Fitting an antibody to a Pantoea DUF4222 protein

How does an antibody grip a surface where arginines lie among aromatic rings and stretches of exposed backbone? An arginine offers both a charged tip and a hydrocarbon stalk, so charge, packing and hydrogen bonding all need weighing. This is the problem posed by our target, a DUF4222 domain-containing protein from Pantoea. All structures and binding outcomes here are computed predictions, with nothing measured in an assay.

The target sequence, possibly one domain of the protein, is: MITVTECQFLDNGERRIYTLTDSSTVVECPRFPGRTRFRFYDSRNRAIYDRSSCTAMKKGVEQFKKMRGIRS

The starting antibody Fv is: VH: QVQLQESGPGLVKPSETLSLTCTVSGGSISGYFWSWIRQPPGKGLEWIGYINTRGVIDYNPSLKSRVTISVDTAKNQFSLNLNSVTAADTAVYYCARSSGLFGSLEGLLGSIDVWGQGTPVTVSS VL: DIVMTQSPLSLPVTPGEPASMSCRSSQSLEDYGVGPELDWYLQKPGQSPQLLIYLIAFRASGVSDRFSGSGSGTNFTLKISRVEAEDVGVYYCMQHFLNLITFGPGTKVDIK

In silico complex, binder last:
Amino acid sequence: MITVTECQFLDNGERRIYTLTDSSTVVECPRFPGRTRFRFYDSRNRAIYDRSSCTAMKKGVEQFKKMRGIRS
Amino acid sequence: QVQLQESGPGLVKPSETLSLTCTVSGGSISGYFWSWIRQPPGKGLEWIGYINTRGVIDYNPSLKSRVTISVDTAKNQFSLNLNSVTAADTAVYYCARSSGLFGSLEGLLGSIDVWGQGTPVTVSS
Amino acid sequence: DIVMTQSPLSLPVTPGEPASMSCRSSQSLEDYGVGPELDWYLQKPGQSPQLLIYLIAFRASGVSDRFSGSGSGTNFTLKISRVEAEDVGVYYCMQHFLNLITFGPGTKVDIK
């Protein structure tokens, strides 16, 4: 199961950086609506566009946000 | 403050190999994406390729068969080789840093935030 | 390959007045559940390009709040609320969607 190990909030929370257990990264920009607010990067910092991988990473971030009380 | 400086010959003969080196000062080459970009006289910008220190290399599909980009972390440098040049390869060549403005320990693929001053290269007999 | 176009290619402007320019991509830059990967760069005469706007709408460090970016899908806009003489140059949009980089042809901004 892929989960968040580190979180960094930049620009007063307008850019949020999540590092996951496999060294992948999710970037969240809450100002962008819907699915356009997330970007996904692999452990070598290259962008990921595979739907299955992005869904798993997003679920990990959503679980972390719920556990920590982080709002959308 | 990170600075990038291109170096290499300004004149290359047709059919030969154009070789350029970018020296990074004021910061480490590790953890970022490093690009080569060129601009023919009076024309727009063309991305050539990028490399990082985690084994990622990608090239512009139109140049891929002739391009090699490499990195030397000990010298804090990255390099461009462009084979079999013609007059169409005459341009100013820039090296550049792609930095994820996202604050990770290593740069993600992202925007080009630092540019070298550019080095003109002419392909001529 | 994603093709980028810009309009207009030449934009004469009057100091103190607003200016607007557009960039279009041949396919959406926000498909596949990933946010838009579109930047704007300014190349002043005789200089290297410099980052102006990243991720459609975020200003780079030190960039005047006179500059704003917007857009989605295939259509993107850069606006200058009040043009100044120092704004002269060529404005390039750049996409880095799908790990490849493509620049637009540029919009040349001149005073007058």

Antibody residues carry H: for the heavy chain or L: for the light chain, and target residues have no prefix. Numbering is sequential along each chain. Each trial makes one swap in the best design so far.

Would the H:N52→L variant be preferred over the starting design? No, the starting design is predicted to bind better. H:N52, in CDR-H2, hydrogen-bonds to the backbone of R44. Leucine is similar in size, but its side chain cannot make that bond. This may explain the loss, although the variant cannot be placed reliably enough to read its contacts.

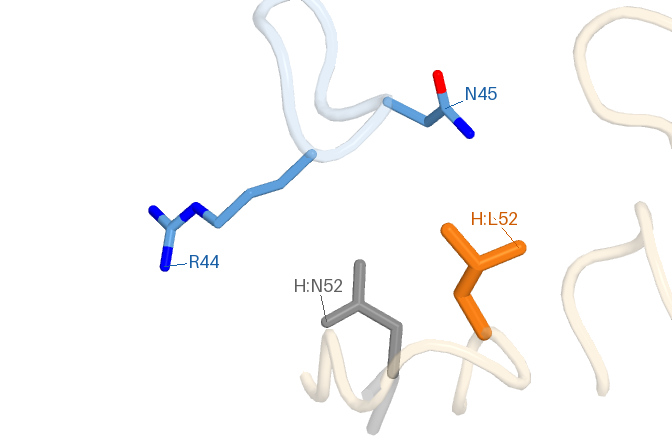
H:N52→L beside R44 and N45, with the old side chain gray, the new one orange and target residues blue. Throughout, dashed lines are the polar contacts of just the one model drawn; the description keeps to bonds found in a majority of the models.

Would dropping H:R54→Q mean missing a better binder? No, predicted binding is about the same, so arginine stays. In CDR-H2, H:R54 bonds to the S43 backbone and rests against R44, whereas glutamine only grazes S43, R44 and N45. The bonds from H:N52 and H:G55 to R44 also disappear, while H:F33 gains contact with R46. The contacts do not readily explain why these losses cost so little.

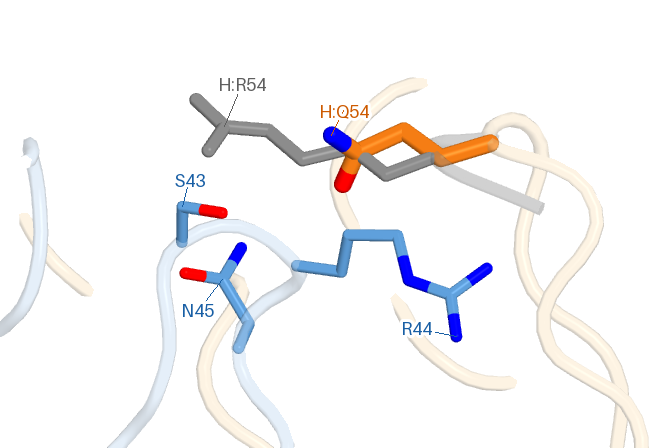
H:R54→Q with target residues S43, R44 and N45.

How would binding shift with L:Y32→V? It is predicted to hold steady, and the swap is set aside. The CDR-L1 tyrosine lies against Y49, which the shorter valine scarcely reaches. That ring contact appears dispensable in this design.

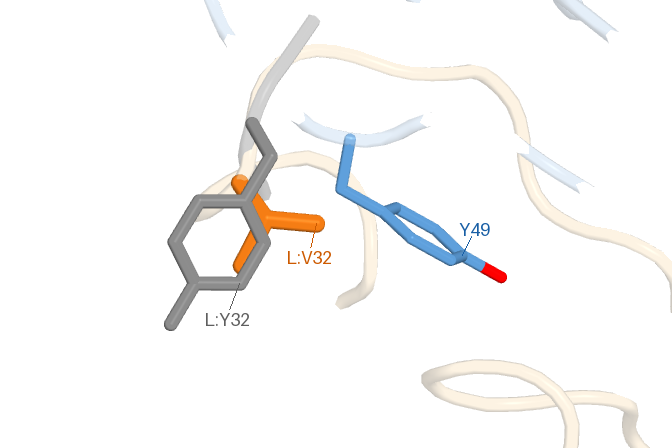
L:Y32→V with target residue Y49.

Is L:N99→D a gain, a loss or a wash? A predicted loss. L:N99, in CDR-L3, sits against R46 and A47 and hydrogen-bonds to the A47 backbone. An acid might look attractive near arginine, but aspartate lacks the amide's hydrogen-bond donor, which the backbone may need. The variant's modelled position is too uncertain to confirm this.

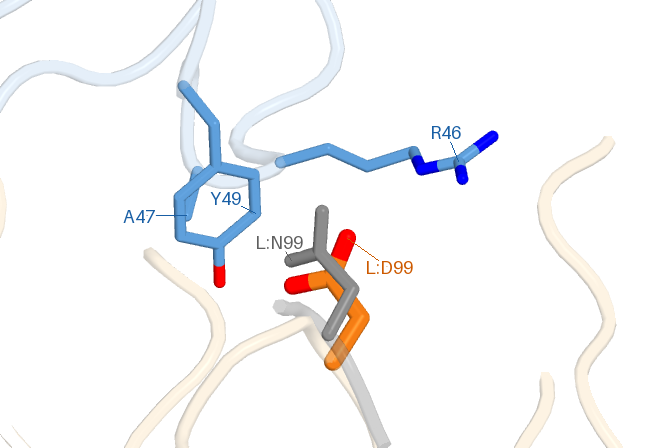
L:N99→D with target residues R46, A47 and Y49.

Would L:N99→M be preferred over the best design so far? No, it is predicted to bind far worse, so asparagine stays. Again there is no trustworthy placement to inspect. Methionine is longer and cannot reproduce the amide's bond to A47. Together with the aspartate result, this suggests that neither charge nor hydrophobic bulk replaces a compact donor here.

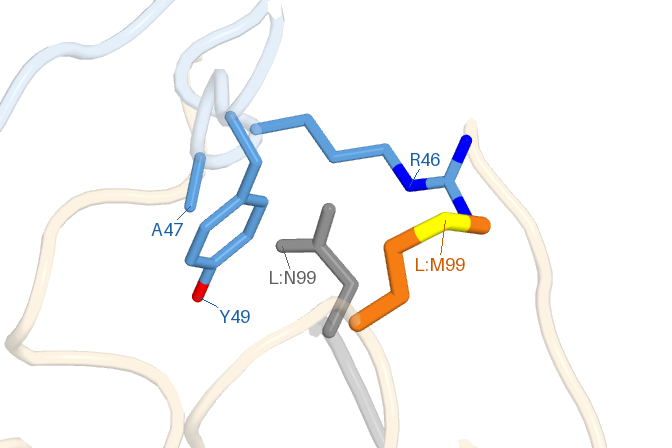
L:N99→M laid onto the earlier design's pose, with R46, A47 and Y49.

Would leaving out L:V34→I mean missing a better binder? No, modelled binding is about the same. This CDR-L1 valine touches R39 and Y49, while isoleucine touches F40 and Y49. The extra carbon seems merely to trade one neighbor for another.

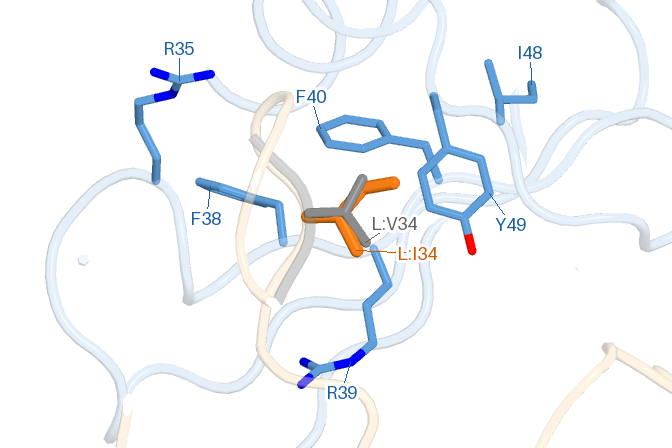
L:V34→I among target residues including R39, F40 and Y49.

How would binding shift with L:V34→F? No shift is predicted, and valine stays. Phenylalanine reaches R39, F40 and Y49 together, and H:L101 gains contact with Y41. The position apparently accepts hydrophobic side chains of several sizes without rewarding the added contact.

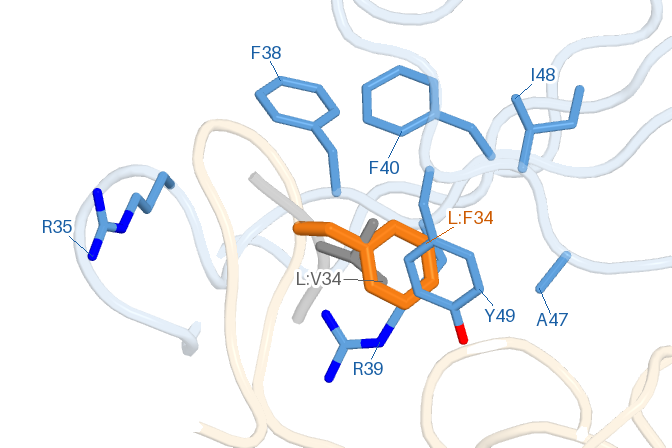
L:V34→F among target residues including F38, R39, F40 and Y49.

Is H:L101→G a gain, a loss or a wash? A predicted gain, and this becomes the best design so far. In CDR-H3, H:L101 bonds to R15 through its backbone. Glycine only brushes R15, while L:V34 picks up contact with F40. These contacts hardly explain the improvement; perhaps removing the side chain lets the loop settle more comfortably.

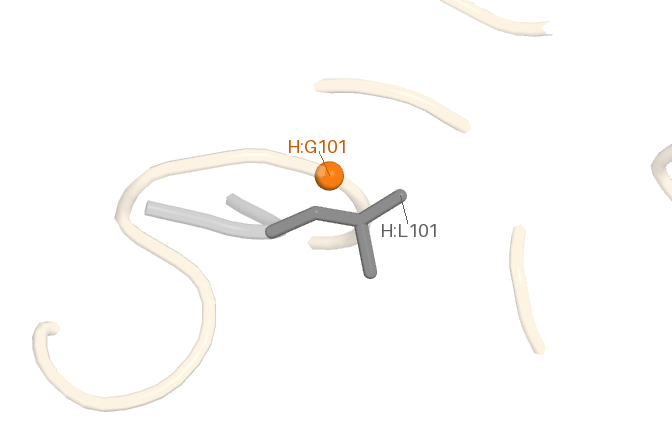
H:L101→G, with the old binder laid onto the new pose and no target residue close enough to draw.

Would L:E30→R be preferred over this new design? No, neither is predicted to bind better, so glutamate stays. L:E30, in CDR-L1, now forms a salt bridge with R35. Arginine gives that up and makes only glancing contact, while the H:F102 backbone gains a bond to R15. Either the salt bridge contributes little or the new bond offsets it.

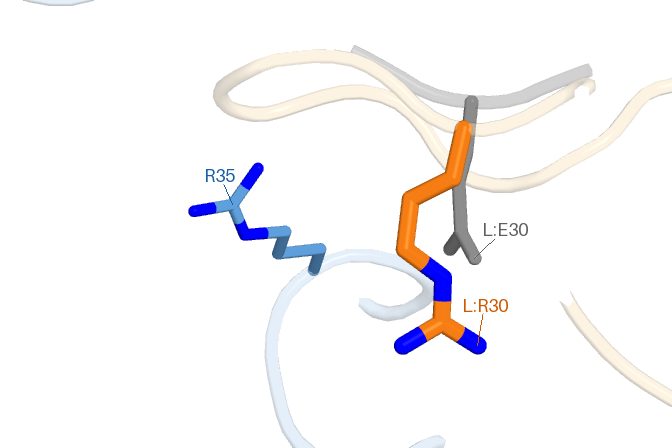
L:E30→R with target residue R35.

Would dropping H:V56→F mean missing a better binder? No, predicted binding declines sharply. Valine and phenylalanine both lie against R44 and R46 at this CDR-H2 position. With the ring present, however, H:R54 loses its packing against R44 and H:G55 loses its backbone bond to it. The bulk probably disturbs the loop's fit, and a new contact between L:F58 and C29 does not make up the difference.

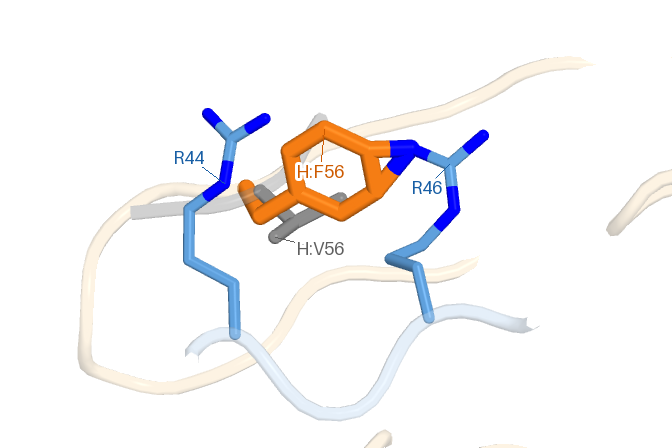
H:V56→F with target residues R44 and R46.

How would binding shift with H:G55→F? It is predicted to weaken greatly, so glycine stays. The H:G55 backbone hydrogen-bonds to R44, whereas phenylalanine finds no consistent contact with the target. Glycine permits backbone angles that other residues resist, and CDR-H2 may need that freedom, or simply the space.

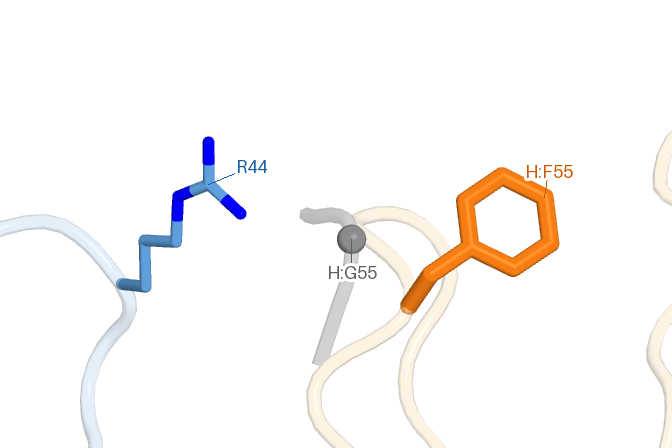
H:G55→F with target residue R44.

Is H:F102→Q a gain, a loss or a wash? A predicted wash, and phenylalanine stays. Its ring, in CDR-H3, rests on R15 and C29, while glutamine merely skims L10. H:E106 also loses contact with I17. The light chain may compensate: L:G35 and L:P36 recover backbone bonds to F38 and R39, respectively, seen in the starting design, and L:A57 meets the target's F32.

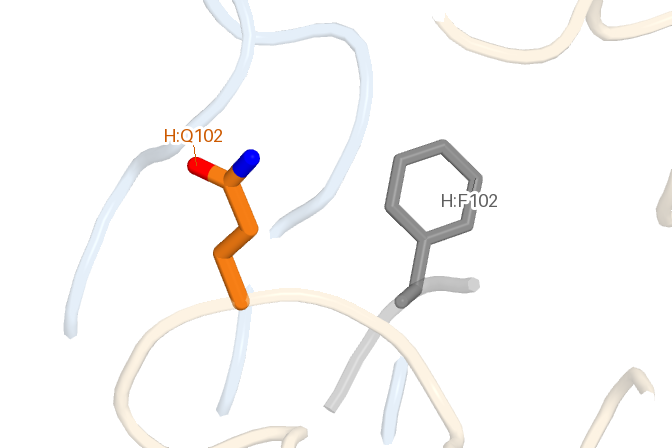
H:F102→Q, with the old binder laid onto the new pose and no target residue close enough to draw.

Would L:G35→L be preferred over the best design so far? Yes, it is predicted to bind better and is carried forward with H:L101→G. This CDR-L1 glycine has only faint contact with T36 and R39. Leucine nestles among C29, F32, R37, F38 and R39, and its backbone bonds to the backbones of T36 and F38. Aromatic rings and arginine stalks plausibly make a good seat for a hydrophobic side chain.

Its neighbors adjust too. L:Y32 moves from R51 to Y49, and L:P36 meets the target's F32. L:E37 gains packing against R39 but loses a bond to Y49, and L:L55 leaves R39. The benefit may therefore include a better fit for the whole loop.

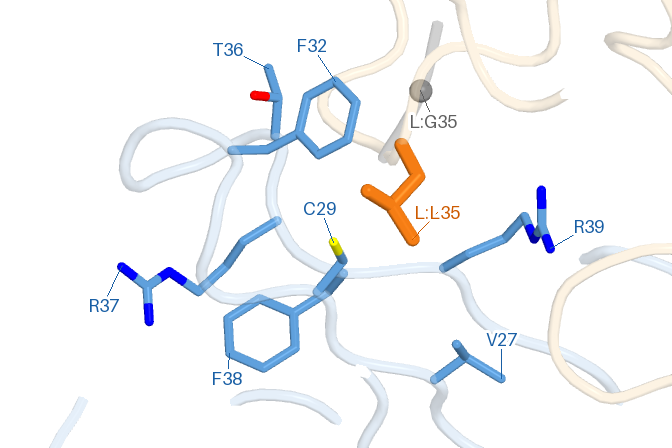
L:G35→L, with the old binder laid onto the new pose, near residues including C29, F32, R37, F38 and R39.

Would leaving out L:Y32→F mean missing a better binder? Yes, predicted binding improves, and the swap joins the best design so far. Both rings lie against Y49, so the contacts do not explain the gain. Removing the hydroxyl may spare the cost of partly burying a polar group. Valine also lacks that hydroxyl and brings no gain, but it scarcely reaches Y49, and its trial uses an earlier design.

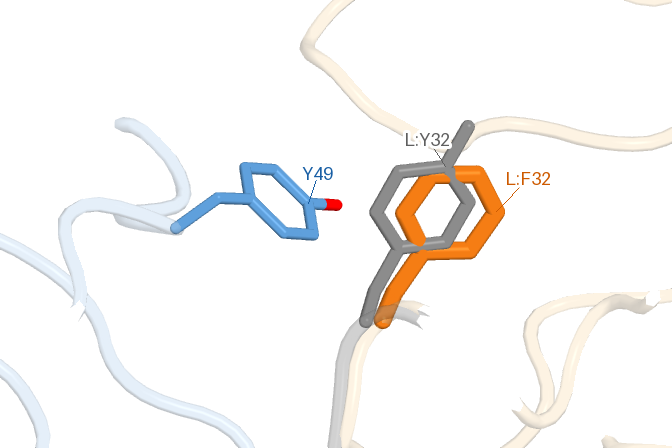
L:Y32→F with target residue Y49.

How would binding shift with L:L35→E? It is predicted to weaken greatly, so leucine stays. Glutamate lies against R35 and T36, giving up leucine's seat and its backbone bonds. L:P36 loses contact with F32, and the bonds from H:E106 to Q8 and H:L109 to Y41 vanish. Despite the surrounding arginines, this spot seems to favor hydrocarbon over a carboxylate, which is costly to strip of water.

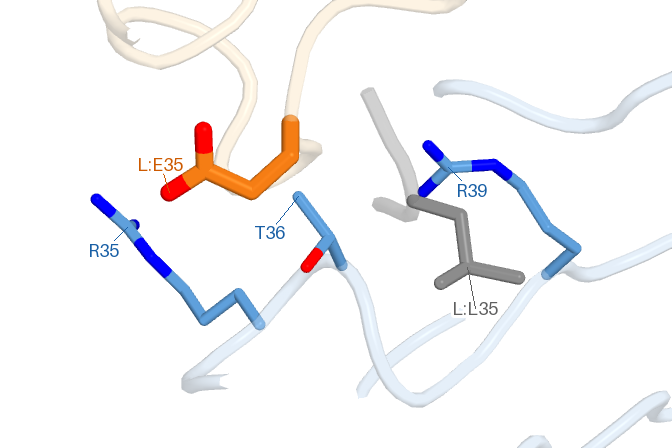
L:L35→E, with the old binder laid onto the new pose, beside R35, T36 and R39.

The best design overall combines H:L101→G, L:G35→L and L:Y32→F. It is predicted to bind far better than the start, and its interface is modelled with confidence.

Its sequence is: VH: QVQLQESGPGLVKPSETLSLTCTVSGGSISGYFWSWIRQPPGKGLEWIGYINTRGVIDYNPSLKSRVTISVDTAKNQFSLNLNSVTAADTAVYYCARSSGGFGSLEGLLGSIDVWGQGTPVTVSS VL: DIVMTQSPLSLPVTPGEPASMSCRSSQSLEDFGVLPELDWYLQKPGQSPQLLIYLIAFRASGVSDRFSGSGSGTNFTLKISRVEAEDVGVYYCMQHFLNLITFGPGTKVDIK

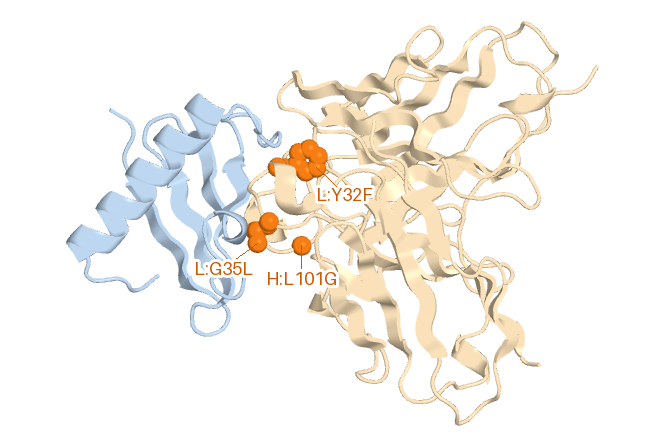
The whole final complex, with the target pale blue, the binder pale orange and side chains that differ from the start as orange spheres.

What, then, does this target want? In CDR-L1, the predictions favor a hydrophobic leucine at L:35, seated in the patch around C29, F32 and F38, and phenylalanine at L:32 against Y49. In CDR-H3 they favor glycine over leucine at H:101, while H:E106, H:L108 and H:L109, untested by swaps, meet the region around N45.

Along R44 to A47, the predictions favor compact residues and hydrogen bonds involving backbone: asparagine at H:52 and L:99, glycine at H:55 and a small hydrophobic valine at H:56, beside the untested salt bridge from H:D58 to R46. Positions H:54, H:102, L:30 and L:34 tolerate the swaps tried without improving. The predictions argue against bulky rings at H:55 or H:56, against replacing either asparagine, and against placing an acid at L:35 or L:99 just because an arginine is near.